# Side-chain replacements in a minibinder against a bacterial metal-binding domain protein

The target was a bacterial mycothiol-dependent maleylpyruvate isomerase metal-binding domain-containing protein.

Target sequence: MQDSITKAELIEKMRAARAEWEALLAQIGPERLSEPGVTGDWSVKDIVAHIGFWERSVLDGLRTGERGLQGEVDEINERVFHANRDRPLDEVLAEEREIYRQLLEAIEALPEDALAAPDRLAWTGGRPVWVLVAGNTYWHYPEHAESIRAWLARK

Starting binder sequence: MSARVFILIKRFLRASDGDYTEEAFQEFLRSQGVDDEEFLREAREFFEFMRELYGDELGFLLN

Structure prediction before any mutation:
Amino acid sequence: MQDSITKAELIEKMRAARAEWEALLAQIGPERLSEPGVTGDWSVKDIVAHIGFWERSVLDGLRTGERGLQGEVDEINERVFHANRDRPLDEVLAEEREIYRQLLEAIEALPEDALAAPDRLAWTGGRPVWVLVAGNTYWHYPEHAESIRAWLARK
Amino acid sequence: MSARVFILIKRFLRASDGDYTEEAFQEFLRSQGVDDEEFLREAREFFEFMRELYGDELGFLLN
């Protein structure tokens, strides 16, 4: 059985994974951030928009009790990709950084016992809040980092 | 460590045709060259944790 996580441990994991993510992005020349083909048709910019969407869904759940998710995950991801593909790079990057900042702030404001409350509301699907946070932050960035590193290694 | 297991779980779910059993997951890990016994033990425990939380909705992990 997974050990419960404290708020301090959750925040530490979020910050550590975020630092690694940002360091990776900083290694990429700005002219390549919109280059398609990192994973499927997606660029690094598209991945950032995708991460931002899922972070925002958790933030909305915390703030309002609704994630606003409609349809299956693949359908949602496809819709997000097309909605953001033509947005300016700097706008996508800045928006995602702000969403992350607000999510971290929202977690810091939560009562300690709210992280593990498995009976918390329809928006979590009956899962602990910390699982949703982890799955959309420090478990999520490394997956896409793997794709980006593989792409950077190609000729 | 948990991030690495989570990545492998998501790969397994994508590669599977709906056979989300513990046995199928362990076979998948071995097919990926994972042979560290401590890692395999942690992966089994984490996968079972996710199965308990998600039940038939494990596919929701595929964001």

All structures of the complex were modeled and all binding outcomes predicted from them, not measured.

## Helices 1 and 3 around target W139 and E143

The first candidate carried A3→V in binder helix 1, where alanine lay against target W139 and P142. Predicted affinity decreased relative to the start. Valine kept only P142, and binder M50 also lost W139, suggesting that the branched side chain disturbed a close fit.

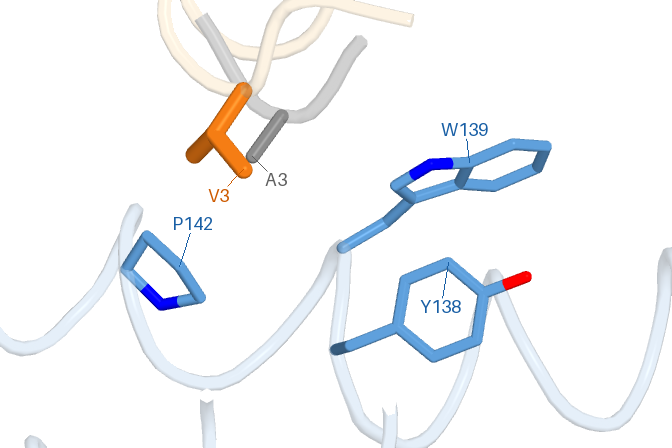
Binder A3→V beside target Y138, W139 and P142, with the old side chain gray, the new one orange and target residues blue. Only one of the repeated predictions is pictured each time, with dashes for its possible hydrogen bonds; the description keeps to bonds found in a majority of the models.

In helix 3, F46→H replaced a ring resting on target W139. This was predicted to destabilize the complex. Histidine made no lasting target contact, probably being too polar for this patch.

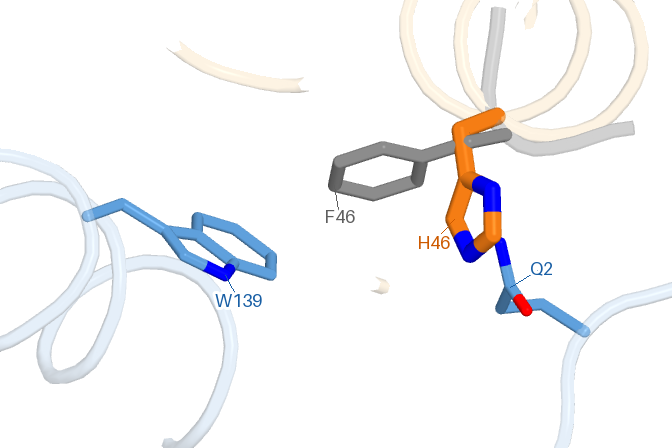
F46→H near target Q2 and W139.

K10→F removed a helix 1 lysine that lay along target E143 and formed a salt bridge with it. Predicted affinity decreased sharply. The binder could not be placed reliably, so the lost charge pair was only a plausible cause.

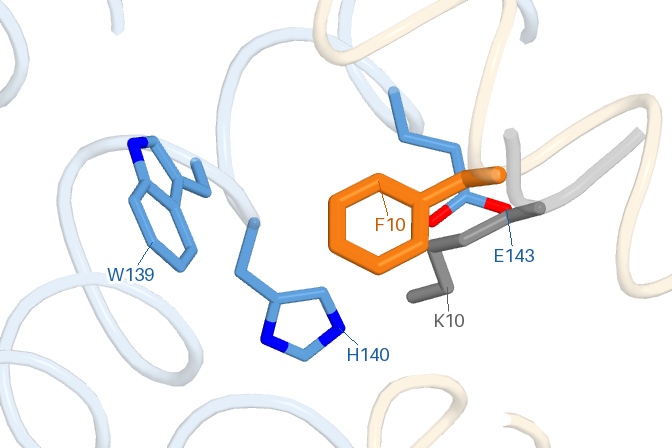
K10→F with target W139, H140 and E143.

F6→W enlarged a helix 1 ring touching target W139, and predicted affinity fell. Tryptophan kept that contact and hydrogen-bonded to the W139 backbone, but binder A3 lost W139, while binder I7 traded target P142 for E146. The extra bulk may have displaced its neighbors.

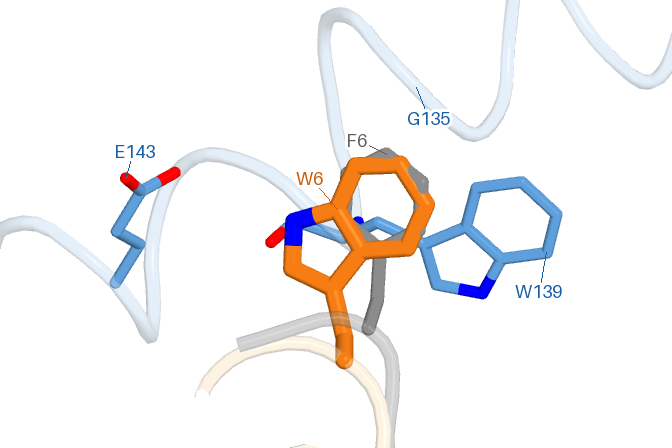
F6→W among target G135, W139 and E143.

K10→G deleted the side chain paired with target E143. The complex was predicted to be strongly destabilized, and no dependable arrangement emerged. Glycine lacks the charge and may also have loosened the helix.

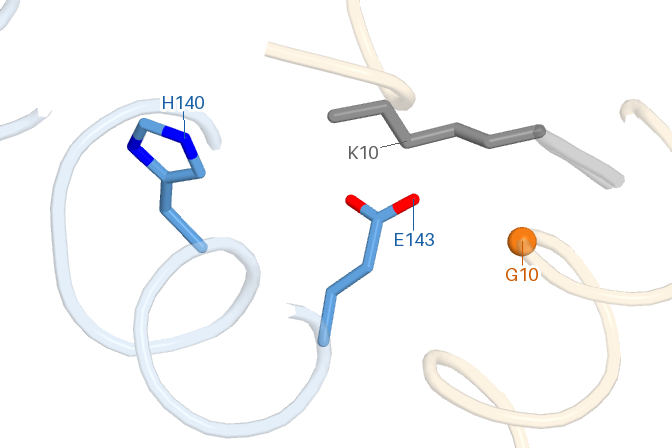
K10→G opposite target H140 and E143.

At the start of helix 1, S2→E replaced a serine that only grazed target W139. Predicted affinity increased, making this candidate the current lead. Glutamate formed a salt bridge with target K13 and lay against W139, hydrogen-bonding to it. Binder E45 and F46 also reached target M1, although binder A3 lost W139. Greater reach and negative charge likely both helped.

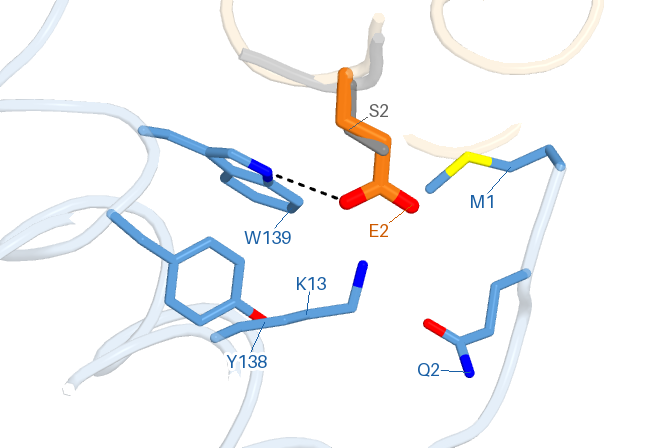
S2→E with target M1, K13 and W139.

## The C-terminal loop and the helical face

E57→F changed a binder loop residue that formed a salt bridge with target R127. Against the current lead, predicted affinity decreased. Phenylalanine only brushed the arginine, and binder Y54 lost its backbone hydrogen bond there. A neutral ring apparently could not substitute for the charge.

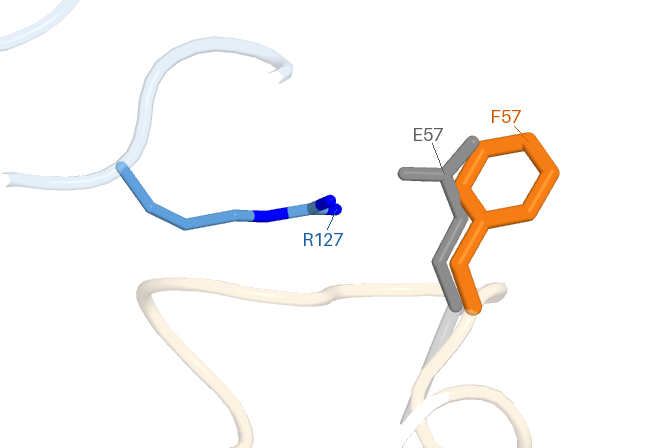
E57→F beside target R127.

K10→L put a helix-friendly hydrophobic residue in place of the lysine paired with target E143. It was predicted to destabilize the complex. Leucine still touched E143 but could not form a salt bridge, pointing to charge as the need that phenylalanine, glycine and leucine all left unmet.

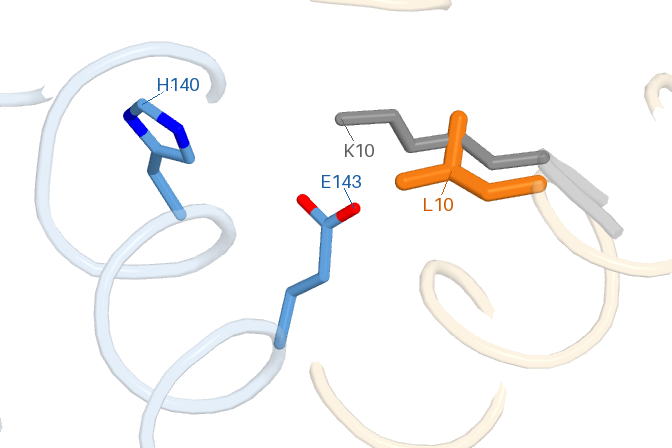
K10→L near target H140 and E143.

F6→Y/F60→E altered the helix 1 ring on target W139 and a loop residue that scarcely reached target V73. The pair was predicted to stabilize the complex and joined S2→E in the current lead. Tyrosine stayed on W139, while the glutamate formed a salt bridge with target R127. That bridge offered a likely explanation, but neither replacement was tested alone.

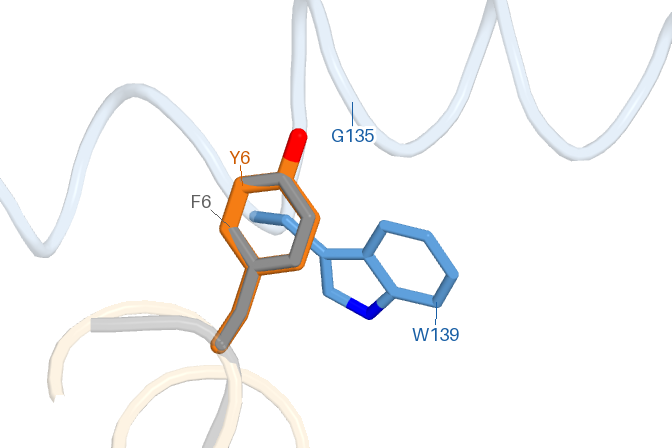
F6→Y beside target G135 and W139.

E42→R/L53→F changed helix 3, where E42 hydrogen-bonded to the backbone of target M1. Binder L53 touched target P128 and V131 and made a backbone hydrogen bond with R127. Predicted affinity was essentially unchanged, and the pair was not kept. Arginine found no steady partner; phenylalanine exchanged target V131 for P118. New packing by binder Y6, M50 and L62 may have offset the losses.

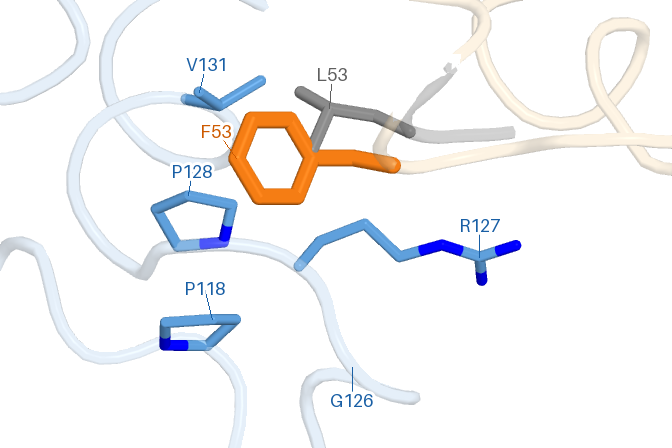
L53→F among target P118, R127, P128 and V131.

A15→V altered a helix 1 position with no persistent target contact. Predicted affinity held steady, and alanine was retained. Valine did not engage the target either, which probably explained the indifference.

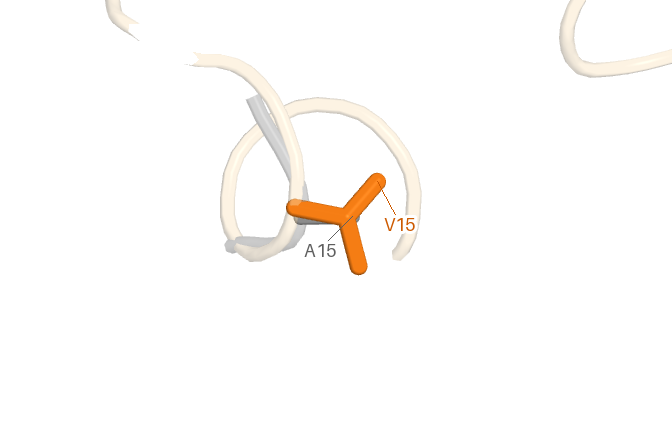
A15→V, with no target residue close enough to be drawn.

E57→D shortened the loop side chain paired with target R127. The predicted stability of the complex stayed about the same, and the current lead stood. Aspartate preserved the salt bridge, suggesting that charge mattered more than length.

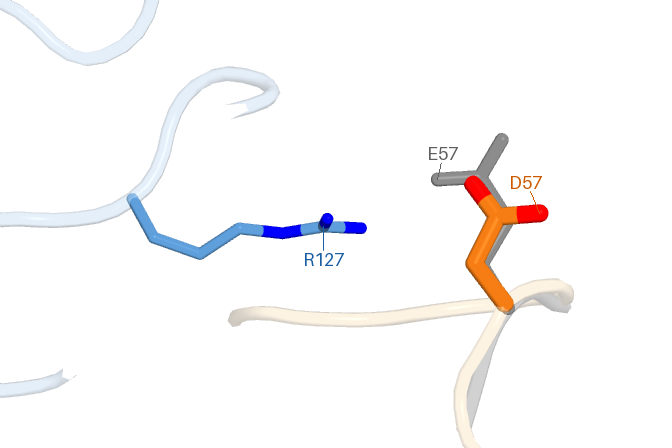
E57→D next to target R127.

A3→I/N63→R changed both ends of the binder. A3 touched target P142, while the terminal asparagine rested on target W54 and hydrogen-bonded to N136. A large decrease in predicted affinity followed. Both new residues kept those interactions, so the contacts did not explain it. The earlier A3→V result made bulk at position 3 suspect, but the effects could not be separated.

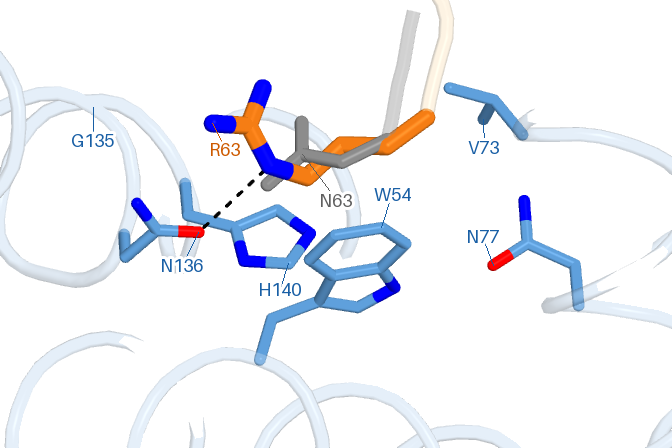
N63→R with target W54, N136 and H140.

Y6→V removed the helix 1 ring lying on target W139. Predicted affinity was about level, and tyrosine stayed. Valine still reached W139, while helix 1 gained contacts elsewhere and helix 3 rearranged its own. An aromatic ring therefore seemed dispensable here.

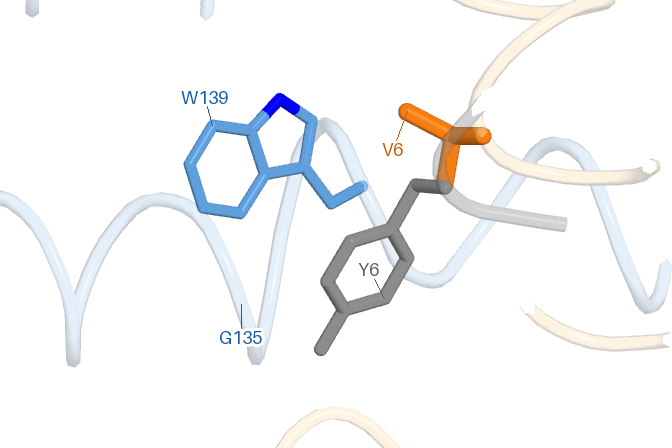
Y6→V beside target G135 and W139.

## Around target K13 and R127

E2→F replaced the glutamate that paired with target K13 and hydrogen-bonded to W139. The replacement was predicted to destabilize the complex. Phenylalanine settled against target Q2 and W139, but this packing apparently did not repay the lost polar interactions.

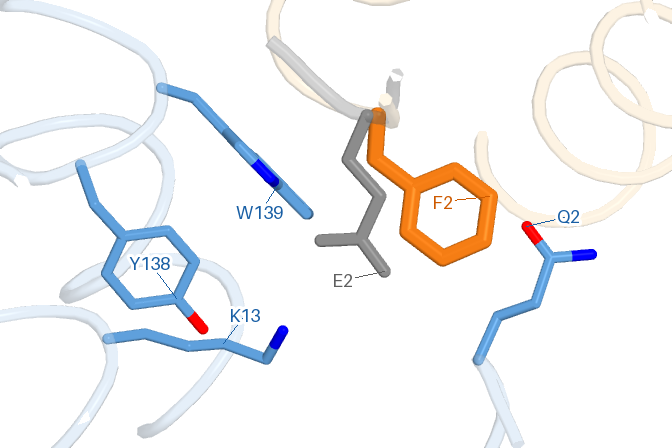
E2→F among target Q2, K13, Y138 and W139.

E57→Y exchanged a loop glutamate bridging to target R127 for a polar aromatic residue. Predicted affinity dropped. Tyrosine lay against target G125 and R127 without a salt bridge, and binder E2 lost its bridge to target K13. An acid seemed useful at position 57 even with binder E60 present.

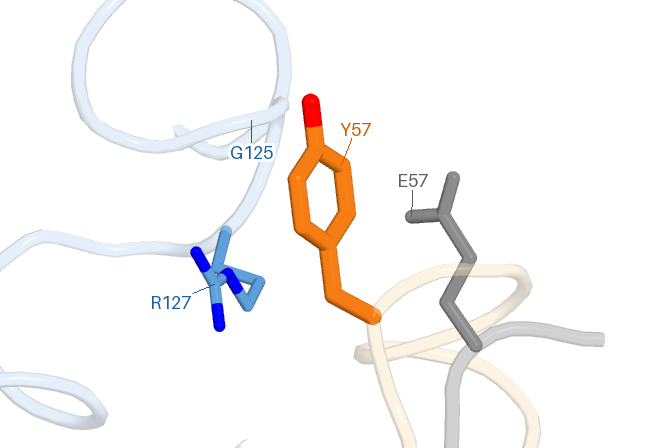
E57→Y near target G125 and R127.

## Helix 3 across target M1, W130 and V131

F46→M replaced the ring touching target M1 and W139 with a flexible, nonpolar chain. Predicted affinity rose, and this candidate became the current lead. Methionine kept both partners, while binder Y6, M50 and L62 gained contacts with target G135, V131 and V73, respectively. Binder K10 lost its packing on target E143 but kept the salt bridge. Unlike histidine, methionine preserved the hydrophobic character, and its flexibility may have let the surfaces settle together.

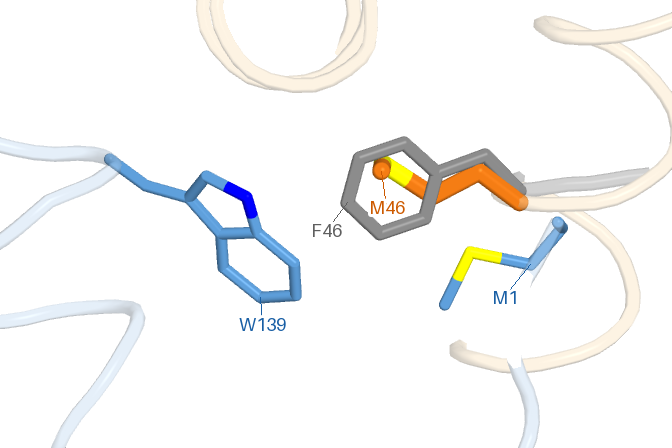
F46→M with target M1 and W139.

F49→M made the same exchange a turn farther along, where the ring spanned target M1, D3, W130 and V131. Predicted affinity decreased. Methionine reached only target Q2 and W130, suggesting that this site needed the ring's broad surface.

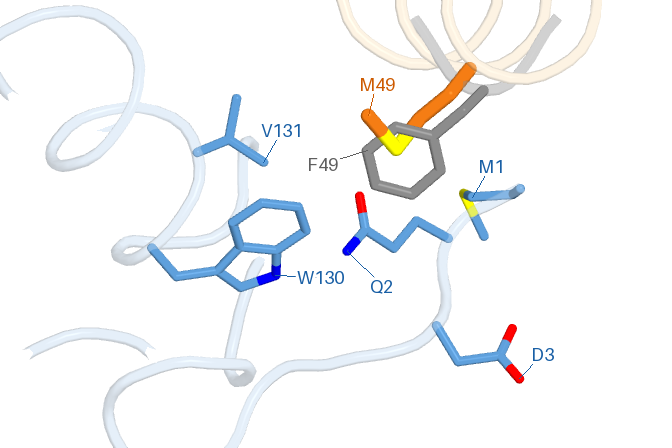
F49→M among target M1, Q2, D3, W130 and V131.

A15→V/M50→L combined the noncontacting helix 1 position with a helix 3 methionine lying on target V131 and W139. The pair was predicted to destabilize the complex. Valine remained unengaged, while leucine lost W139 and only skimmed V131. Because A15→V alone had been neutral in an earlier lead, the shorter, branched leucine was the likelier cause.

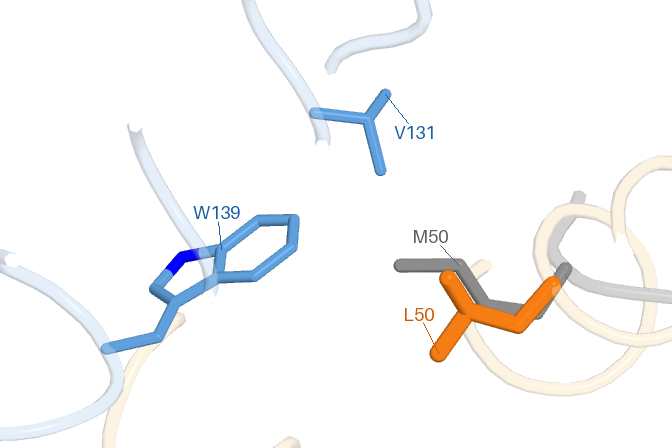
M50→L beside target V131 and W139.

## The whole interface

The best design carried S2→E/F6→Y/F46→M/F60→E. Its predicted affinity was far higher than that of the start, and its interface was modeled with confidence.

Final binder sequence: MEARVYILIKRFLRASDGDYTEEAFQEFLRSQGVDDEEFLREAREMFEFMRELYGDELGELLN

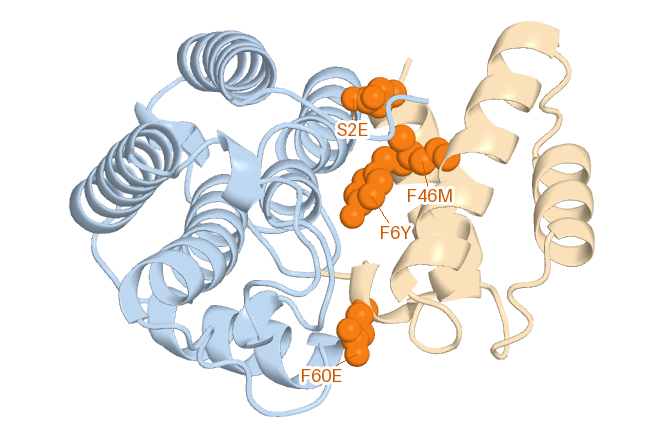
The final complex, with the target pale blue, the binder pale orange and side chains that differ from the start as orange spheres.

The predictions favored a hydrophobic center over target W139, V131 and W130. On the binder, this meant flexible methionines at 46 and 50, a broad ring at 49, and a packing residue at 6, where tyrosine and valine served about equally. A small alanine at 3 suited target P142.

Around that center, they favored complementary charges: binder E2 for target K13, binder K10 for target E143, and glutamate or aspartate at binder position 57 for target R127. Binder E60 also paired with that arginine, though it was only assessed together with F6→Y. The modeled interface also retained binder R11 against target E146 and binder N63 against target W54, N136 and H140, neither varied alone.

The predictions disfavored giving up the binder's charge at 2, 57 and especially 10, enlarging A3, or placing tryptophan at 6, histidine at 46, methionine at 49 or, probably, leucine at 50.